# Side-chain requirements of a nanobody directed at a DUF7000 protein

The target was a bacterial DUF7000 domain-containing protein.

Target sequence: MDSMNDLIREYTNQLNTGRIQEAYRGIMSFMSDLRTYLTERYPNYVTGSLYFGYMDMTYFAFSPTALRDRKLKIAIVYLHKESRFEVWLGAINRKVQAKYIEFFRLKNIGQYKLSQVSPGVDSILESILSDRPDFDNPEELKKEIERKTIEFAESVTLMLNR

Starting nanobody (VHH), numbered sequentially rather than by an antibody scheme: QVQLAESGGGLVQPGGSLRLSCSASGGINRFYIVGWYRQAPGKQRELVASIRNDIEGTTNYADSVKGRFTISRDNVEKRVYLEMNNLKPEDTAVYYCNAETIFFEYWGQGTQVTVSS

Here is the predicted structure of the unmutated complex.
């Protein structure tokens, strides 16, 4: 196993050109703009604070207010290692998570991914919003994410009511 | 099971100060946002202050406490603090630490703050 000094040396070496810092800033700026855009357009959704993360996940909640009574939330997530945007359904605790995993097991969930209860897995359903996001076309990327997120939220809501 | 622990409450005179502290089993730094809420008798629980676990340490405050209260994170002690200055009787409440992951919500048991002569 590498020592902490070895890990920090590698970390420092990767940062020497400033390119990682510029990319990280770009991702955070995009997520912040996306969050603002969605907040202004969807008053019937609750938009949470942006979590920047430690280069693992960056996310914010974006949930129809109707999910509150079910103790469910929806979040838009950027997965840094995968370079991918996803939308996740989750619950406020493991008990509610497990309940709805069983509920959705009996539904036609199409291309959505059903989660299993395990350590580190907090979601119920997941869907890909953008697998190869084009940050050089941020307006189109924002609209793609918006469209697919709304489709996911509406599909989930429909399944919950049937 | 994550447990949040609050400390630092008590009885104080108007105009006085208190410092609340919040810690978590497994470390407070793993939560993306940590906040202090308060609930006075007969009232709903309300946000007092929050701090994000980001590079900037972005904070948010209720209007009623701006300029008097300061939320901060201590990475060495691995705690989140609420410094409460110029306390007023209307600040009397049970103060709760709240911490969140992407979906999960955790609450402490609360610490009483009483501002009275």
């Amino acid at each position: 196993m590498d020592s902490m000094n070895d890990l920090i040396r590698e970390y420092t070496n990767q940062l020497n050109t400033g390119r990682i810092q510029e990319a990280y800033r770009g991702i955070m700026s995009f997520m912040s703009d996306l969050r603002t855009y969605l907040t202004e357009r969807y008053p019937n959704y609750v938009t949470g604070s942006l979590y920047f993360g430690y280069m693992d996940m960056t996310y914010f909640a974006f949930s129809p207010t109707a999910l509150r009574d079910r103790k469910l939330k929806i979040a838009i997530v950027y997965l840094h290692k995968e370079s991918r945007f996803e939308v996740w359904l989750g619950a406020i605790n493991r008990k509610v998570q497990a309940k709805y995993i069983e509920f959705f097991r009996l539904k036609n969930i199409g291309q959505y991914k059903l989660s299993q209860v395990s350590p580190g897995v907090d979601s119920i359903l997941e869907s890909i919003l953008s697998d190869r996001p084009d940050f050089d076309n941020p307006e189109e990327l924002k609209k793609e994410i918006e469209r697919k997120t709304i489709e996911f939220a509406e599909s989930v809501t429909l399944m919950l009511n049937r | 099971q994550v447990q949040l622990a609050e400390s630092g409450g008590g009885l104080v005179q108007p105009g006085g100060s208190l410092r609340l502290s919040c810690s978590a089993s497994g470390g407070i730094n793993r939560f993306y946002i940590v906040g202090w809420y308060r609930q006075a008798p007969g009232k709903q629980r309300e946000l007092v202050a929050s701090i994000r676990n980001d590079i900037e340490g972005t904070t948010n405050y209720a209007d009623s406490v701006k300029g008097r209260f300061t939320i901060s994170r201590d990475n060495v002690e691995k705690r989140v603090y609420l410094e409460m200055n110029n306390l007023k009787p209307e600040d009397t409440a049970v103060y709760y630490c709240n911490a969140e992951t992407i979906f999960f919500e955790y609450w402490g048991q609360g610490t009483q703050v009483t501002v009275s002569s």

All structures and binding outcomes described here were computed, not measured.

## 1. Y32F

Y32F was predicted to be a roughly neutral change. In the binder's CDR1, Tyr32 had rested against the target's Tyr51 and Tyr59. Phenylalanine kept these contacts and reached target Ser49 and Leu50, while binder Arg52 also met Ser49. The hydroxyl thus seemed dispensable, but the added contacts brought no evident benefit, and the starting design remained the current lead.

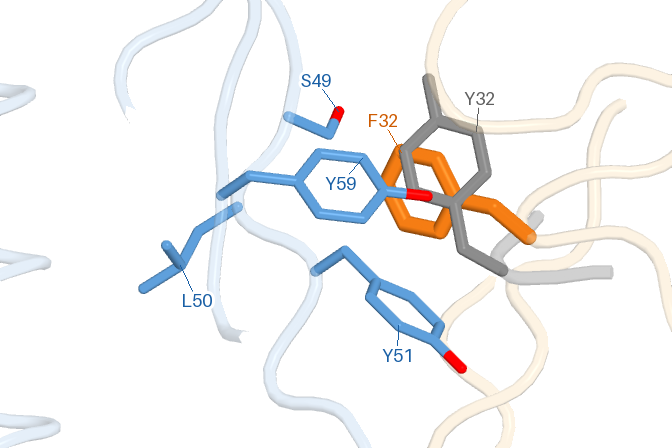
Y32F, with the old side chain in gray, the new one in orange and target Ser49, Leu50, Tyr51 and Tyr59 in blue. Dashes in these pictures mark polar contacts in a single prediction; a bond that most other predictions lack is treated as absent in the text.

## 2. F103A and E105D

Judged against the current lead, the F103A/E105D variant's predicted hold on the target was far looser. In CDR3, binder Phe103 had lain among target Lys73, Ala75, Trp88, Leu89, Gly90, Asp122 and Ser123. Binder Glu105 had formed a salt bridge with Lys73 and a backbone hydrogen bond with target Ile92. The variant could not be placed reliably. Removing the ring and shortening the acid could each have contributed.

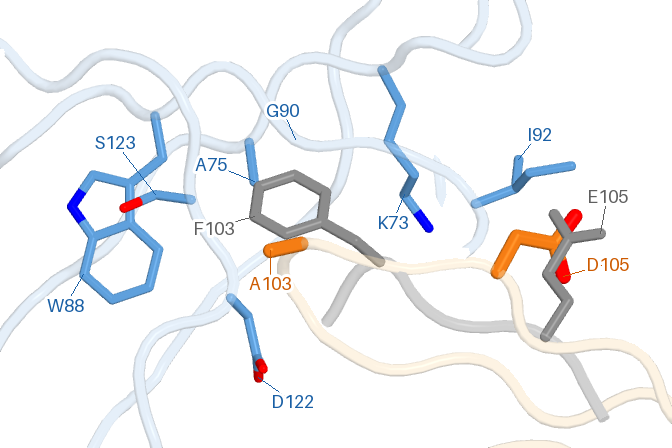
F103A and E105D near target Lys73, Trp88, Ile92 and Asp122.

## 3. Y32H, D54G and E56F

When Y32H, D54G and E56F were introduced, the computed verdict for binding was improvement. Binder His32 preserved the packing with target Tyr51 and Tyr59, and its polar ring added a hydrogen bond to Tyr59. In CDR2, Gly54 exchanged the aspartate's contact with target Phe52 for a backbone hydrogen bond to target Tyr54, against which binder Ile55 now settled. Binder Phe56 took over the contact with Phe52, whereas Glu56 had lacked a steady partner. No single change could be credited, and all three were carried forward.

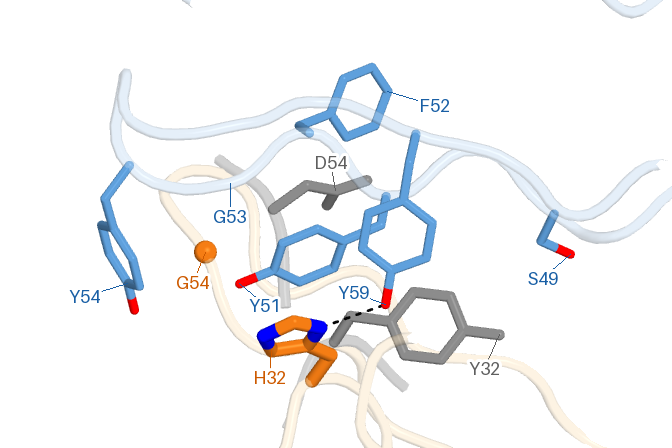
Y32H and D54G beside target Tyr51, Phe52, Tyr54 and Tyr59.

## 4. H32L and N53Y

Checked in silico, H32L with N53Y looked like a major downgrade. Binder His32 and Asn53 had been hydrogen-bonded to target Tyr59 and Tyr54, respectively, and no dependable arrangement emerged for their replacements. Leucine's side chain cannot form such a bond, and tyrosine may have been too large for the asparagine's place, but the effects could not be separated.

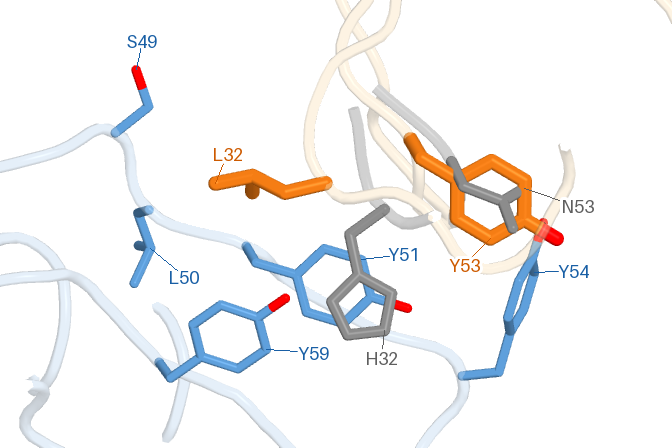
H32L and N53Y with target Tyr51, Tyr54 and Tyr59.

## 5. F103Q

For F103Q, modelled binding showed a large loss relative to the current lead. Binder Phe103 had packed across the target strands bearing Lys73 to Ala75 and Trp88 to Gly90, and against the loop at Asp122 and Ser123. With glutamine, the binder's position became uncertain. Because this change stood alone, it identified Phe103 as important, probably because a flexible, polar amide could not cover this surface as a flat, hydrophobic ring did.

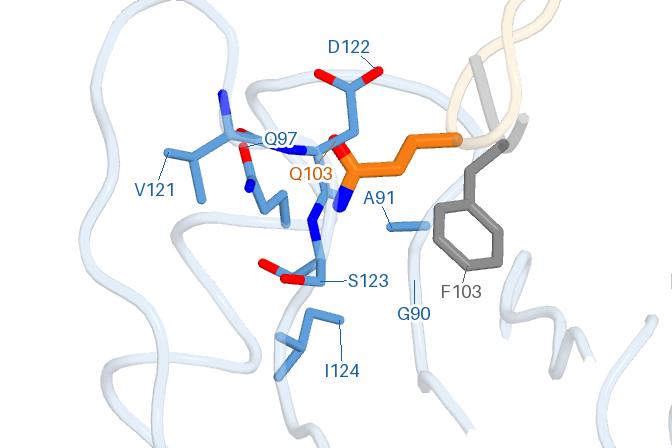
F103Q laid onto the earlier design's pose, near target Gly90, Ala91, Asp122 and Ser123.

## 6. E100F, I102A and F103W

The prediction for E100F, I102A and F103W together was severely impaired binding. Binder Glu100 had only grazed target Lys73, whereas Ile102 had fitted against target Tyr59, Ala75 and Trp88, next to the Phe103 site. No trustworthy complex was obtained. Alanine may have left a cavity and tryptophan may have crowded its surroundings, although a cost from replacing the glutamate could not be excluded.

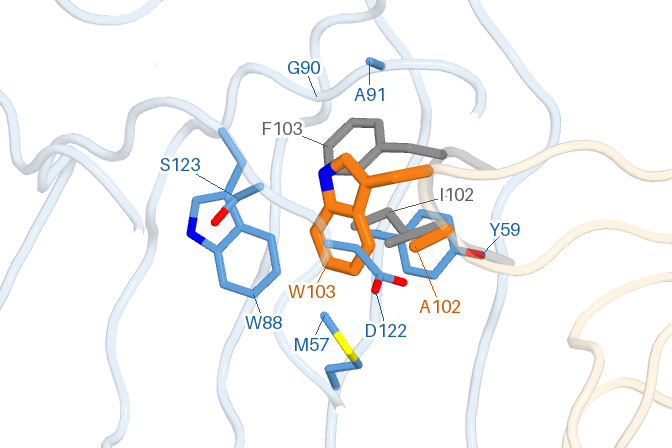
F103W and I102A superimposed on the earlier pose, with target Met57, Tyr59, Trp88 and Asp122.

## 7. G54F and I102F

G54F with I102F was predicted to give a far worse binder. The backbone bond from binder Gly54 to target Tyr54 and the hydrophobic packing of binder Ile102 could no longer be assessed, since the variant had no well-defined placement. Glycine permits backbone shapes that phenylalanine disfavors, and a ring might not fit where isoleucine did, so either change could have been responsible.

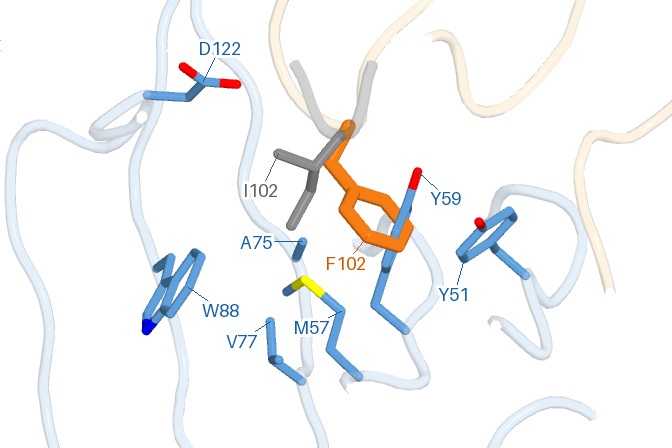
I102F laid onto the earlier pose among target Tyr59, Ala75, Val77 and Trp88.

## 8. N53K and I102H

Compared with the current lead, the N53K/I102H variant had a much looser computed hold on the target. Binder Asn53 had bonded to target Tyr54, and binder Ile102 had covered a largely nonpolar patch, but the new contacts were unresolved. A long, charged lysine and a polar histidine were plausible mismatches for these sites. As with the earlier replacements of Ile102, the accompanying change obscured its share of the loss.

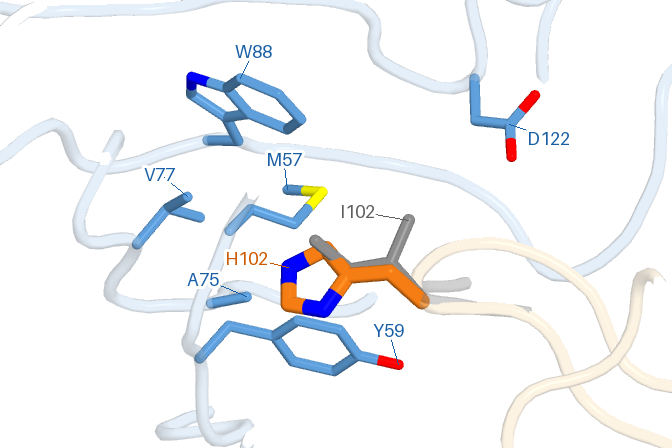
I102H overlaid on the earlier pose, beside target Met57, Tyr59, Ala75 and Trp88.

## 9. R52I

With R52I introduced, binding was predicted to improve. In the current lead, binder Arg52 had only brushed target Ser49 and Leu50, whereas isoleucine packed against Ser49. Removing a long, charged side chain with little to engage may have helped. However, binder Asn53 and Ile55 lost their packing with target Tyr54, and Gly54 lost its backbone bond to it, so the contacts did not fully explain the gain. R52I was carried forward.

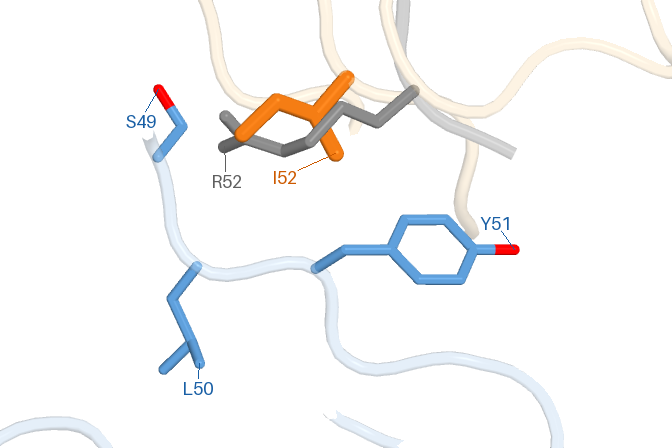
R52I next to target Ser49, Leu50 and Tyr51.

## 10. T101N, F103Y and F104L

In silico, the combination of T101N, F103Y and F104L appeared to be a severe downgrade. Binder Thr101 had made only marginal contact with target Tyr59. Phe103 had occupied its site by target Trp88, and Phe104 had lain along target Ile92, Asn93, Arg94 and Asp122. The variant yielded no reliable binding geometry. An awkwardly buried hydroxyl at 103 or reduced coverage at 104 were possible causes, neither tested alone.

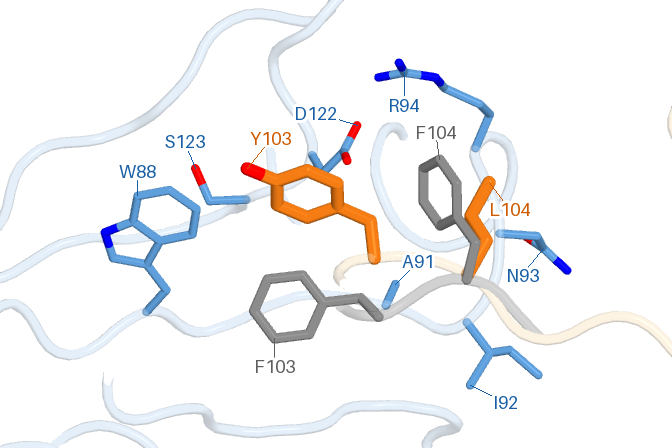
F103Y and F104L placed on the earlier pose, with target Trp88, Ile92, Arg94 and Asp122.

## 11. F104G

Binding computed for F104G fell far below that of the current lead. Glycine removed the ring that had bridged the target's Ile92 to Arg94 segment and Asp122, and the binder could no longer be positioned with confidence. This isolated change showed that position 104 also mattered, presumably through packing and perhaps by limiting the flexibility of CDR3.

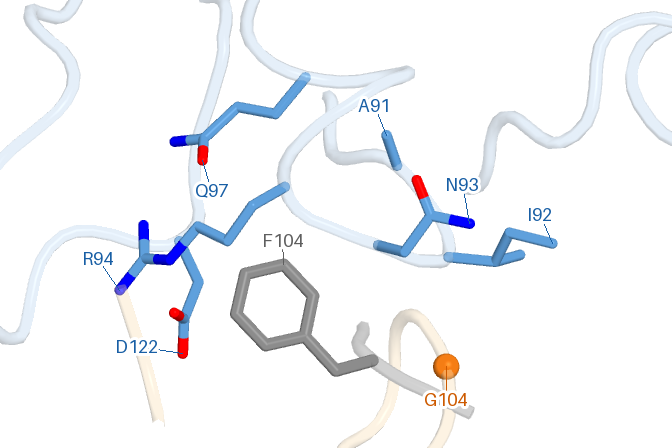
F104G beside target Ile92, Asn93, Arg94 and Asp122.

## 12. H32N and F104I

For H32N with F104I, the model indicated impaired binding. Binder Asn32 formed hydrogen bonds to target Tyr51 and Tyr59 but lacked histidine's packing against Tyr59. Binder Ile104 kept contact with target Ile92, Asn93 and Arg94 but did not reach Asp122. Binder Ile102 gained a contact with Asp122 while losing its backbone bond to Tyr59. The loss was milder than with F104G, suggesting that hydrophobic bulk at 104 partly substituted for the ring.

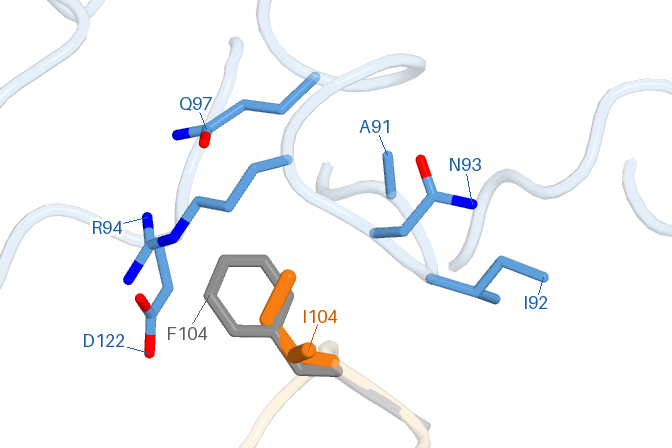
F104I with target Ile92, Asn93, Arg94 and Asp122.

## 13. H32I, F103L and F104Y

H32I, F103L and F104Y together were expected to make a far worse binder. They altered the binder's contacts with target Tyr59, Trp88 and Arg94 at once, and no convincing pose remained. Isoleucine could not reproduce the side-chain hydrogen bond of His32, and leucine may have underfilled the Phe103 site. The part played by Tyr104 could not be read from this variant.

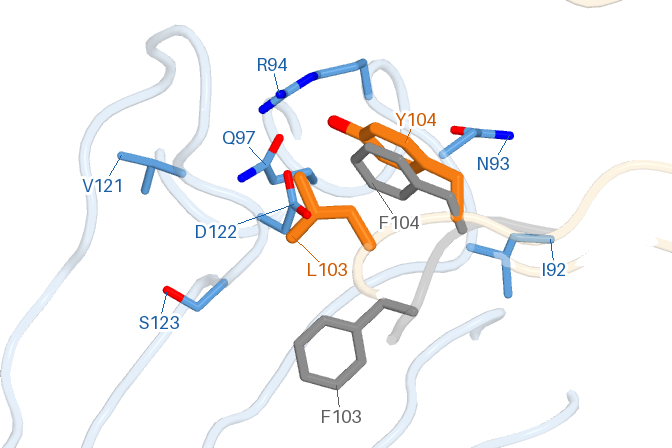
F103L and F104Y superimposed on the earlier pose, near target Asn93, Arg94, Asp122 and Ser123.

## 14. I52Q and T101K

Against the current lead, the I52Q/T101K variant's predicted hold was firmer. Where binder Ile52 had touched target Ser49, glutamine formed hydrogen bonds to the backbone of target Leu50 and Phe52 and lay against Tyr51. Neighboring binder Asn53 gained a hydrogen bond to Tyr51 and packing with both Tyr51 and Tyr54. Binder Lys101 only skimmed target Tyr59, as threonine had, and Asp122. Meanwhile, binder Glu100 lost a salt bridge to target Lys73, and Ile102 lost contact with target Ala75.

An amide suits exposed loop backbone because it can both donate and accept hydrogen bonds, but the contribution of Gln52 was not isolated. Both changes were carried forward.

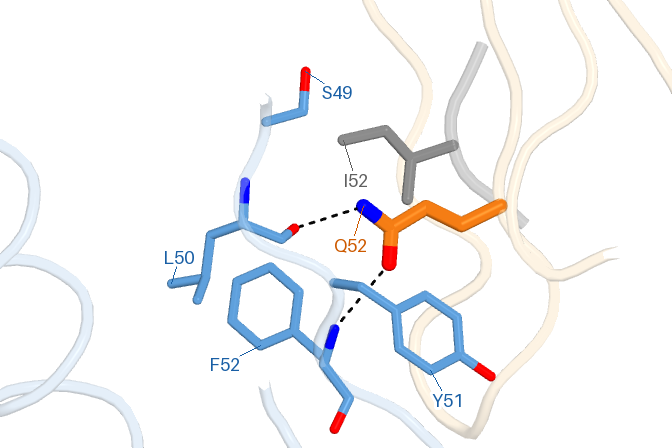
I52Q along target Ser49, Leu50, Tyr51 and Phe52.

## 15. E105L

On introduction of E105L, the modelled verdict for binding was impairment. Binder Leu105 retained the backbone hydrogen bond and packing with target Ile92 but could not form the salt bridge to target Lys73. Binder Glu100 paired with that lysine instead, apparently without making up the difference. The charge therefore seemed useful specifically at position 105, and glutamate was kept.

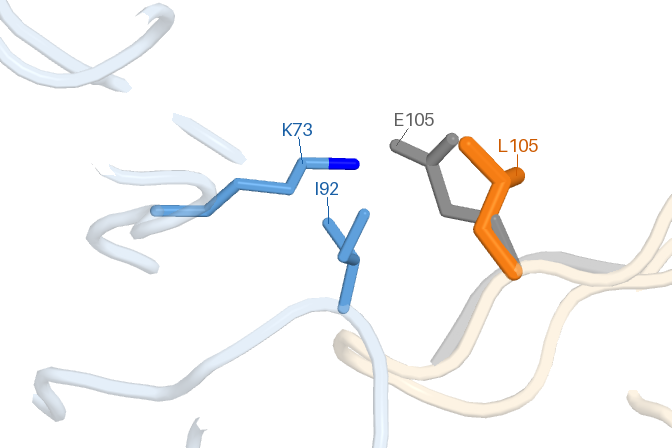
E105L with target Lys73 and Ile92.

## 16. F104Y

Checked computationally, F104Y looked about level with the current lead. Binder Tyr104 preserved the ring's packing against target Asn93, Arg94 and Asp122 and added hydrogen bonds to Arg94 and Asp122. These bonds may only have repaid the cost of removing water from the polar groups. The change was not adopted.

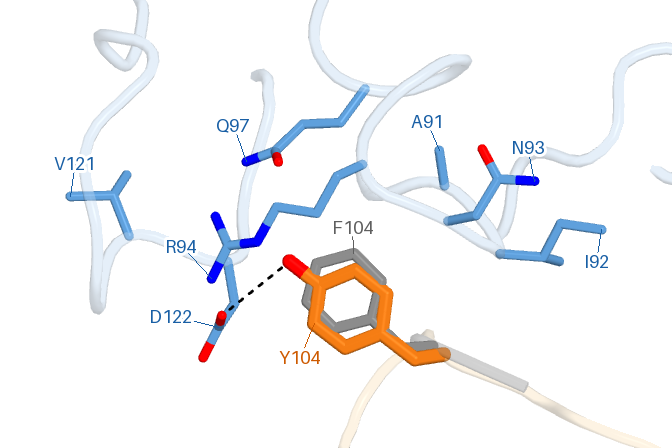
F104Y near target Asn93, Arg94 and Asp122.

## The final design and the target's preferences

The best design was variant 14, which carried Y32H, R52Q, D54G, E56F and T101K relative to the start. It was predicted to bind far better than the starting nanobody, and its interface was modelled with confidence.

Final sequence: QVQLAESGGGLVQPGGSLRLSCSASGGINRFHIVGWYRQAPGKQRELVASIQNGIFGTTNYADSVKGRFTISRDNVEKRVYLEMNNLKPEDTAVYYCNAEKIFFEYWGQGTQVTVSS

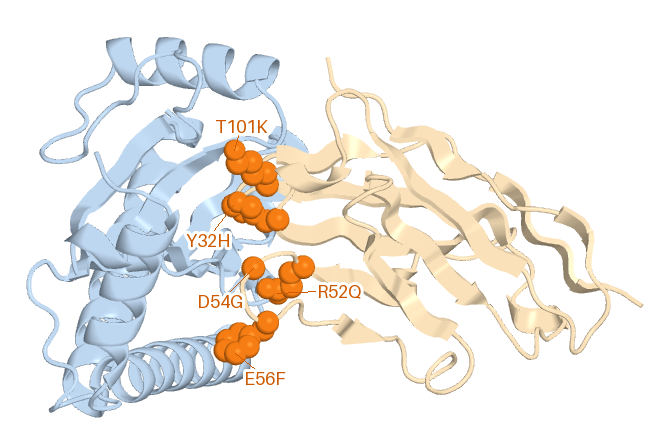
The final complex, with the target in pale blue, the binder in pale orange and side chains that differ from the start as orange spheres.

The predictions favored preserving the binder's CDR3 core. Phe103 covered the target strands around Ala75 and Trp88, and every variant replacing it fared far worse, although only glutamine was tested alone. Position 104 did best with phenylalanine or tyrosine against target Arg94 and Asp122, and position 105 with glutamate facing target Lys73. Isoleucine was the safest choice at 102, beside target Tyr59 and Trp88, on the evidence of combined changes only.

The predicted gains came from variants that altered CDR1 or CDR2, opposite the target's aromatic-rich stretch from Ser49 to Tyr59. The favored binder had a ring at 32, with histidine bonding to Tyr59, neutral amides at 52 and 53 for hydrogen bonding, and glycine at 54. Its hydrophobic Ile55 lay against target Tyr54 and Met55, and its Phe56 finally rested on target Tyr24.

The predictions argued against stripping the CDR3 rings or removing the charge at 105 and, less directly, against aliphatic residues at 32 or larger ones at 53 and 54. Additional contacts alone did not ensure better predicted binding, as Y32F and F104Y illustrated.